# Mutating an antibody Fv against small redox-active disulfide protein 2

The target is bacterial small redox-active disulfide protein 2.

Target sequence (residues unprefixed): MQIKILGSGCKKCVTLGENTQAALASLGLEADVLKVTDFAEIAAHGVMSTPALAIDDKVVSVGKVLSADEVAALLKAR

Starting Fv (heavy chain H: and light chain L:, each numbered sequentially): VH: QVQLVQSGAEVKKPGASVKVSCKASGYNSKNLIINWVRQAPGQGLEWMGWIILKKGATNYAQKVQGRVTMTADTSTSTAYMDLRSLRSDDTAVYYCARLEFIDDVFVMGVWGQGTTVTVSS VL: DIVMTQTPLSLSVTPGQPASISCKSSQSLENKYGEILLYWYLQKPGQPPQLLIYKLSNRFSGVPDRFSGSGSGTDFTLKISRVEAEDVGIYYCMQSPQGQLTFGQGTKVEIK

All structures and binding outcomes here come from prediction rather than measurement.

## Trial 1: L:K55Q

Is L:K55Q a gain or a loss for binding?

Result: A predicted loss. Neither side chain at this CDR-L2 position makes steady contact with the target. Elsewhere, L:Y33 loses its hydrogen bond to S61 and H:V105 leaves S49, so the effect may be indirect. The starting design remains the reference, our best so far.

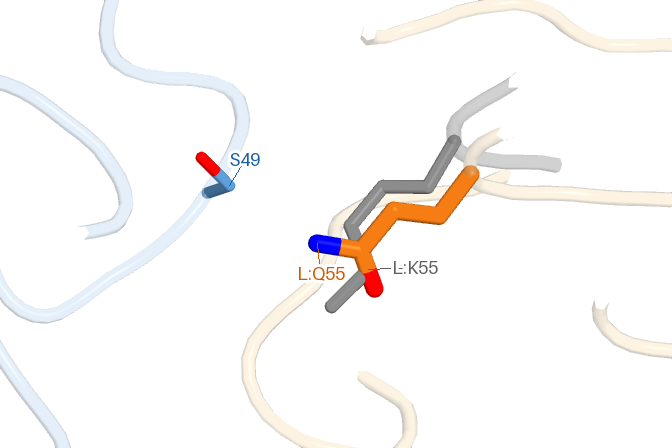
L:K55Q with target S49, showing the old side chain in gray, the new in orange and the target in blue. Dashes in these pictures mark polar contacts in a single prediction; a bond that most other predictions lack is treated as absent in the text.

## Trial 2: H:I33Y and H:D104Y

Do H:I33Y and H:D104Y make this a better binder?

Result: No, a far worse one is predicted. In the reference, H:I33 in CDR-H1 grazes F39, A40 and A43, while H:D104 in CDR-H3 forms a salt bridge with K12 and hydrogen bonds with T50. The variant cannot be placed reliably on the target, and neither mutation can be singled out.

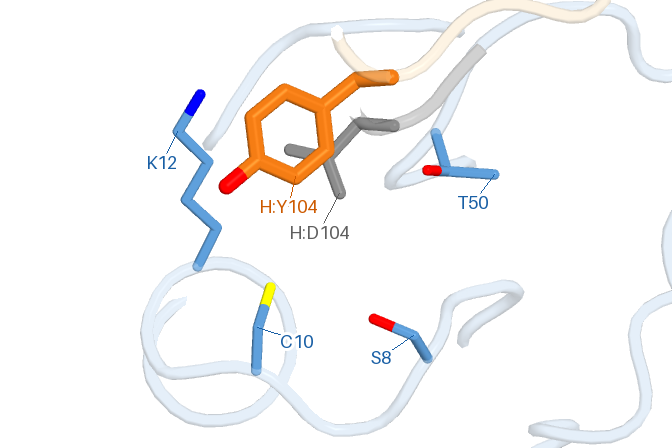
H:D104Y with target S8, C10, K12 and T50.

## Trial 3: H:K54R and L:L37V

Does the variant with H:K54R and L:L37V retain less affinity than the reference?

Result: No, it is predicted to hold far more, and becomes the reference. In CDR-H2, arginine keeps lysine's salt bridge with D38. In CDR-L1, leucine packs against M48 and S49, whereas the smaller valine only brushes S49. These contacts do not explain so large a gain or reveal which mutation delivers it.

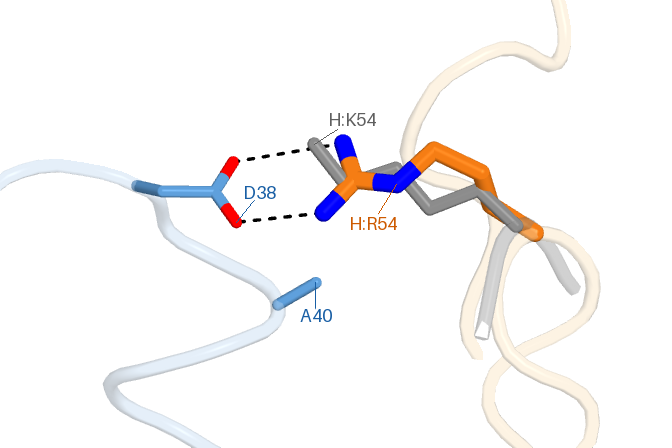
H:K54R with target D38 and A40.

## Trial 4: H:R54L

On a budget that covers only improved binders, does H:R54L qualify?

Result: It doesn't; predicted binding is about flat, so arginine stays. Leucine gives up the D38 salt bridge, while neighboring H:K55 gains packing against A40. That bridge seems dispensable here.

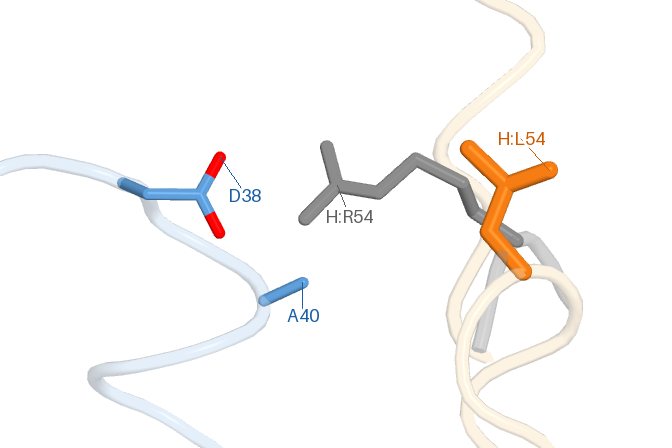
H:R54L with target D38 and A40.

## Trial 5: H:D104Y

Does H:D104Y alone sacrifice binding strength?

Result: Yes, predicted strength falls sharply. Tyrosine keeps the backbone hydrogen bonds with T50 but loses the salt bridge with K12. This suggests that aspartate's value lies in offering a compact negative charge to the lysine, which a bulky neutral ring cannot do.

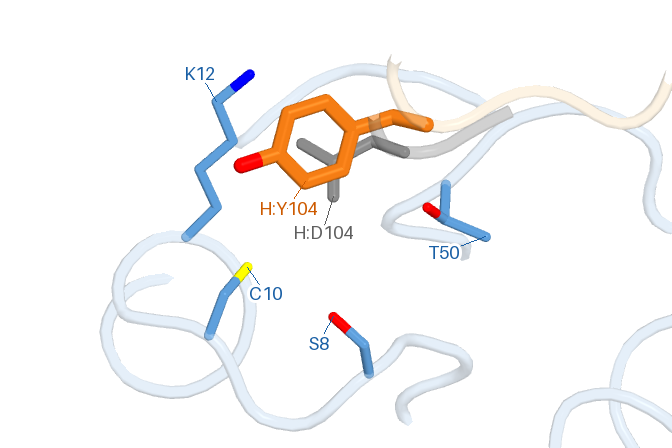
H:D104Y with target S8, C10, K12 and T50.

## Trial 6: H:F101L

Could H:F101L cost the binder some of its grip?

Result: Yes, the modelled grip loosens. This CDR-H3 phenylalanine rests against both F39 and T50, while leucine reaches only F39. The broader ring is probably better at spanning the target's helix and nearby loop.

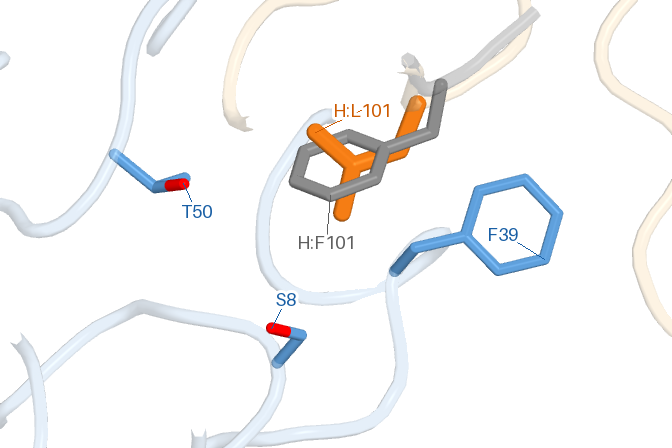
H:F101L with target S8, F39 and T50.

## Trial 7: H:R54K, H:D104G and L:V37L

Are H:R54K, H:D104G and L:V37L together a gain or a loss?

Result: A large predicted loss. Glycine keeps the backbone bonds with T50 but has no charge to offer K12. The restored H:K54 misses D38, while L:L37 regains packing against S49. Because this also undoes trial 3, the lost K12 bridge may be only part of the cause.

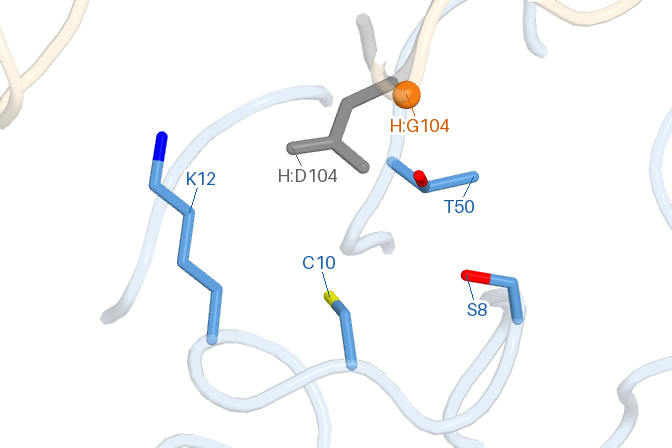
H:D104G with target S8, C10, K12 and T50.

## Trial 8: L:K32W and L:Y33R

Do L:K32W and L:Y33R, both in CDR-L1, improve the binder?

Result: No, it is predicted to be worse. Tryptophan trades a faint contact with K64 for packing against V62. Arginine keeps S61 and L74 and adds a backbone bond with V62, but loses tyrosine's packing against L66 and E70. The flat ring may suit this partly hydrophobic patch better, though neither mutation is tested alone.

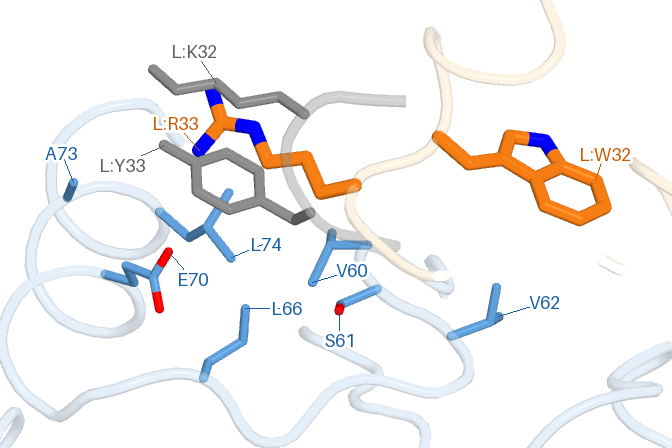
L:Y33R and L:K32W with target residues including S61, V62, L66, E70 and L74.

## Trial 9: H:R54K and L:Q98G

Do H:R54K and L:Q98G leave less affinity than the reference has?

Result: Yes, computed affinity drops. Lysine loses the D38 bridge, while glycine in CDR-L3 skims G46 just as glutamine does. Elsewhere, K12 switches partners from H:D104 to L:E35, and L:Y33 loses contacts with S61 and L74. That rearrangement may be the cost, whichever mutation causes it.

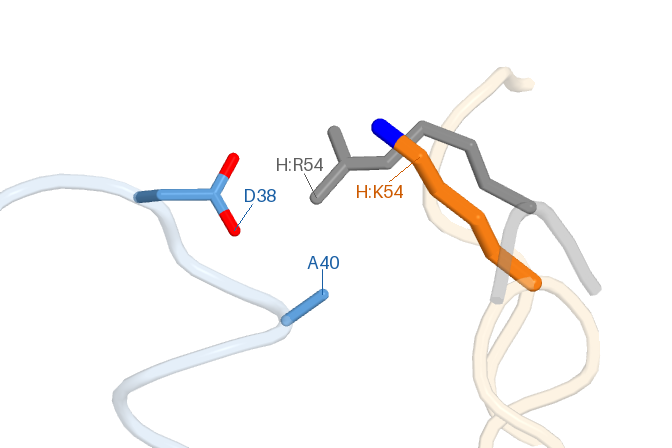
H:R54K with target D38 and A40.

## Trial 10: L:Q98K

If only stronger binders are worth paying for, does L:Q98K qualify?

Result: It qualifies; predicted binding goes up, making this the reference. Glutamine grazes G46, and lysine has no lasting target contact, so the benefit looks indirect. H:W50 shifts from A43 to M48, L:L101 also settles against M48, and H:K55 reaches A44, although CDR-L1 loses packing against G63 and E70.

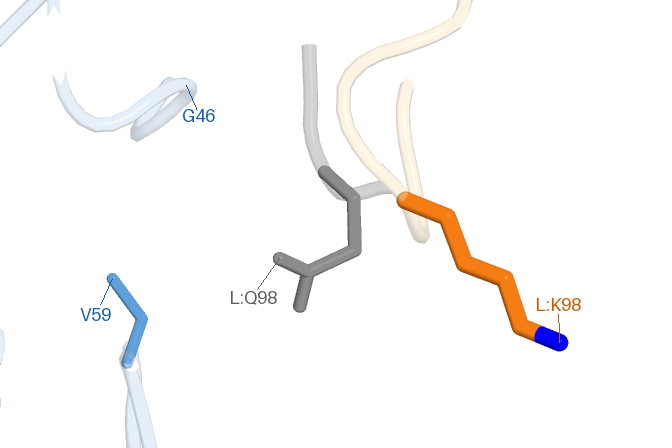
L:Q98K with target G46 and V59.

## Trial 11: L:L101I

Does L:L101I give up binding strength?

Result: Yes, predicted strength declines. This CDR-L3 leucine packs against M48, which isoleucine scarcely reaches. H:W50 also loses M48, and H:K55 loses A44. Isoleucine branches closer to the backbone and may unsettle its neighbors, so its own lost contact need not be the cause.

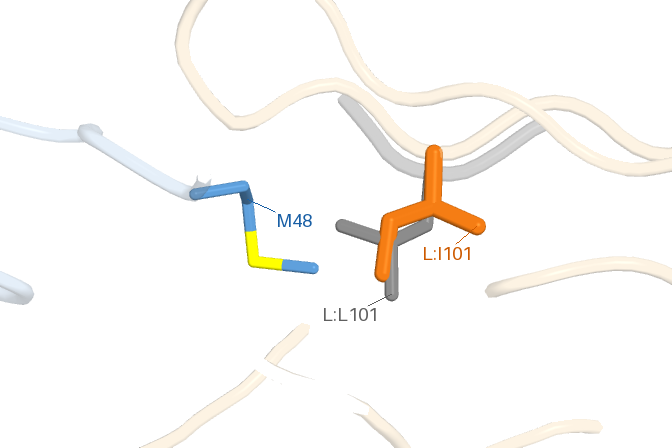
L:L101I with target M48.

## Trial 12: H:F106V and L:K32Y

Could H:F106V and L:K32Y weaken the binder's grip?

Result: Yes, the predicted grip loosens greatly. In the reference, H:F106 in CDR-H3 nestles among F39, I42, A43, V47 and M48, while L:K32 only brushes K64. Valine plausibly underfills that hydrophobic site, but with two mutations and no trustworthy model of the complex, this remains an inference.

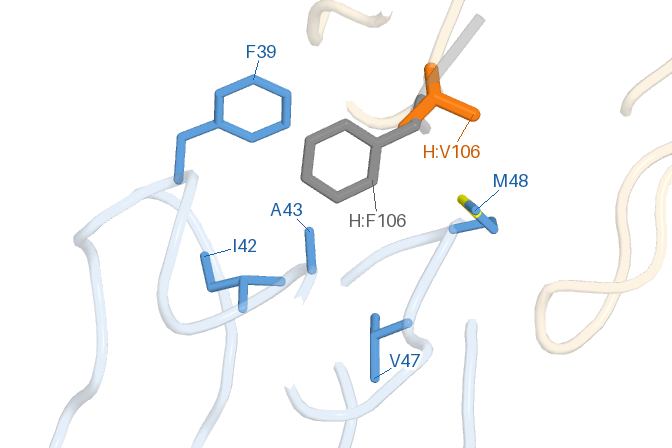
H:F106V with target F39, I42, A43, V47 and M48.

## Trial 13: H:V105L and L:S96F

Would you call H:V105L with L:S96F a gain or a loss?

Result: A heavy loss, as modelled. Leucine in CDR-H3 keeps valine's contact with S49, and phenylalanine in CDR-L3 keeps serine's with M48, while L:L101 leaves M48. Extra bulk may crowd this target loop, but the contacts alone do not account for the size of the drop.

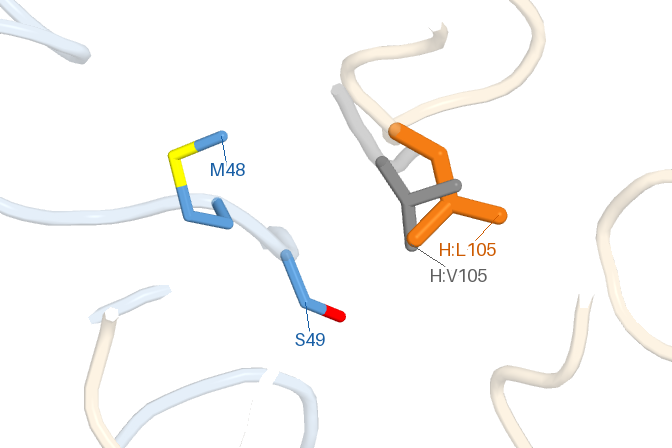
H:V105L with target M48 and S49.

## Trial 14: H:I102H, L:G34T and L:L101S

Do H:I102H, L:G34T and L:L101S make a better binder?

Result: Yes, by prediction they do, and all three enter the reference. Neither H:I102 nor H:H102 steadily touches the target, L:T34 grazes V62 and K64 much as glycine does, and L:S101 gives up M48. Meanwhile, in CDR-L1, L:N31 gains a hydrogen bond to K64, and L:E35 bonds with S49 and packs against G63. A better-seated loop may explain the gain, but no single mutation can take credit.

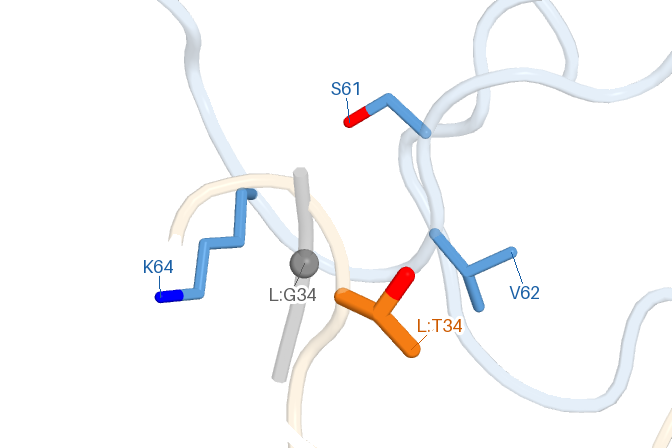
L:G34T with target S61, V62 and K64.

## Trial 15: H:I33V, H:D104S and L:S96F

With funds only for improvements, does the combination of H:I33V, H:D104S and L:S96F qualify?

Result: It doesn't; predicted binding falls steeply. H:S104 keeps the T50 backbone bonds but loses the K12 bridge. H:V33 retains only a faint touch on A43, L:F96 still meets M48, and L:G99 loses its backbone bond with G46. The missing charge fits trial 5, though the other mutations may contribute.

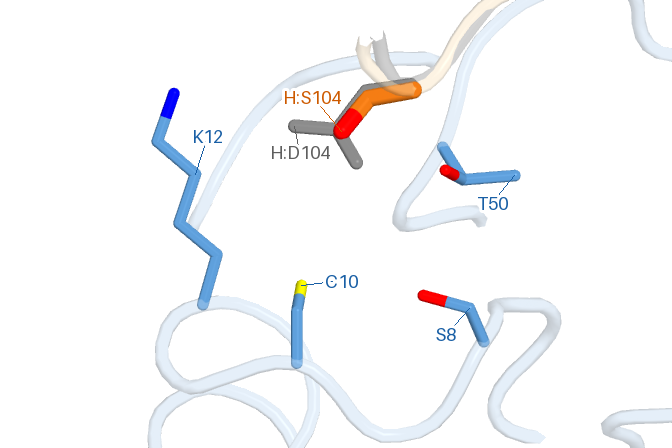
H:D104S with target S8, C10, K12 and T50.

## Trial 16: H:N31Q

Does H:N31Q sacrifice binding strength?

Result: No, predicted strength is roughly preserved, and the reference is unchanged. This CDR-H1 asparagine skims D38 and A40, and the longer glutamine skims only D38. Neither amide appears to contribute much.

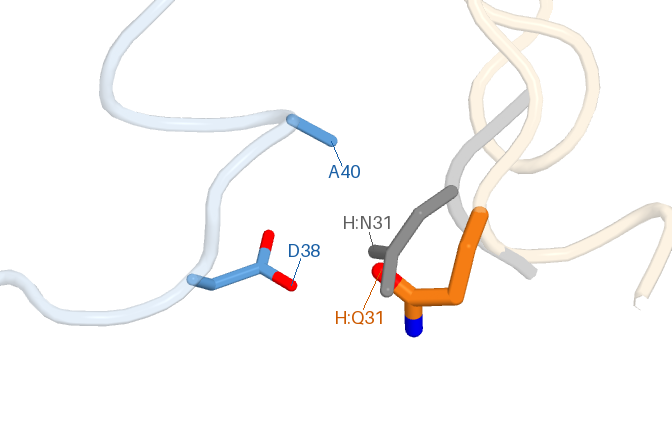
H:N31Q with target D38 and A40.

## Trial 17: H:N31R and H:F106E

Could H:N31R and H:F106E cost the binder some grip?

Result: Yes, the computed grip is far looser. Arginine swaps light contacts with D38 and A40 for one with F39. Glutamate keeps phenylalanine's backbone bond with M48 and much of its packing, but loses I42. Burying a charge among hydrophobic residues is the likely penalty, although that mutation is not isolated.

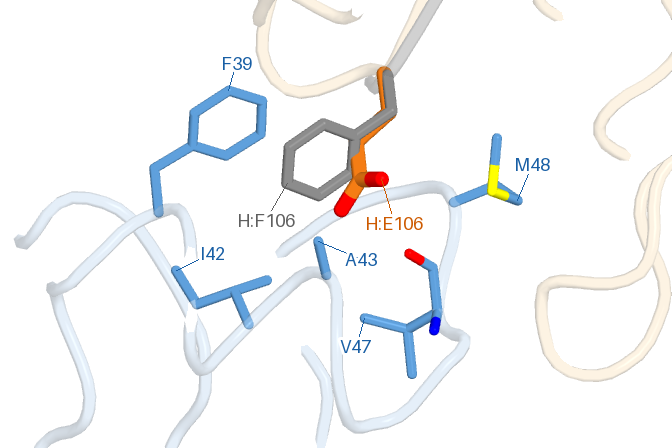
H:F106E with target F39, I42, A43, V47 and M48.

## The final design

The best design comes from trial 14 and carries H:K54R, H:I102H, L:G34T, L:L37V, L:Q98K and L:L101S. It is predicted to bind far better than the start, with a confidently modelled interface.

Final sequence: VH: QVQLVQSGAEVKKPGASVKVSCKASGYNSKNLIINWVRQAPGQGLEWMGWIILRKGATNYAQKVQGRVTMTADTSTSTAYMDLRSLRSDDTAVYYCARLEFHDDVFVMGVWGQGTTVTVSS VL: DIVMTQTPLSLSVTPGQPASISCKSSQSLENKYTEIVLYWYLQKPGQPPQLLIYKLSNRFSGVPDRFSGSGSGTDFTLKISRVEAEDVGIYYCMQSPKGQSTFGQGTKVEIK

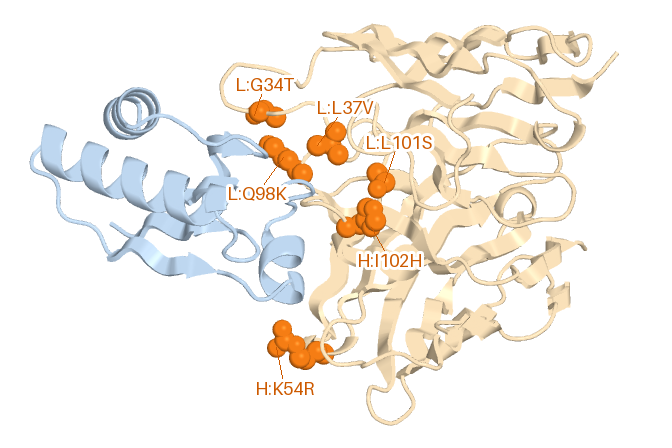
The final complex, with the target in pale blue, the binder in pale orange and side chains that differ from the start as orange spheres.

## What this target wants

The predictions favor an interface built around CDR-H3. The clearest preferences are a compact acid at H:D104, facing K12, and an aromatic ring at H:F101, spanning F39 and T50. Paired mutations also point to a large hydrophobic side chain at H:F106, against F39, I42, A43 and M48.

On one flank, the favored models use CDR-L1 to hydrogen-bond with S61, V62 and K64, with the ring of L:Y33 against L66 and L74. On the other, H:I52 covers A40 and A44, while positive H:R54 and H:K55 meet D38 and E41, though the D38 bridge appears optional.

The predictions argue against removing the charge at H:D104 or the ring at H:F101. Less directly, they warn against shrinking or charging H:F106 and adding bulk beside M48 and S49. Every predicted gain leaves the CDR-H3 anchors intact and changes the residues around them.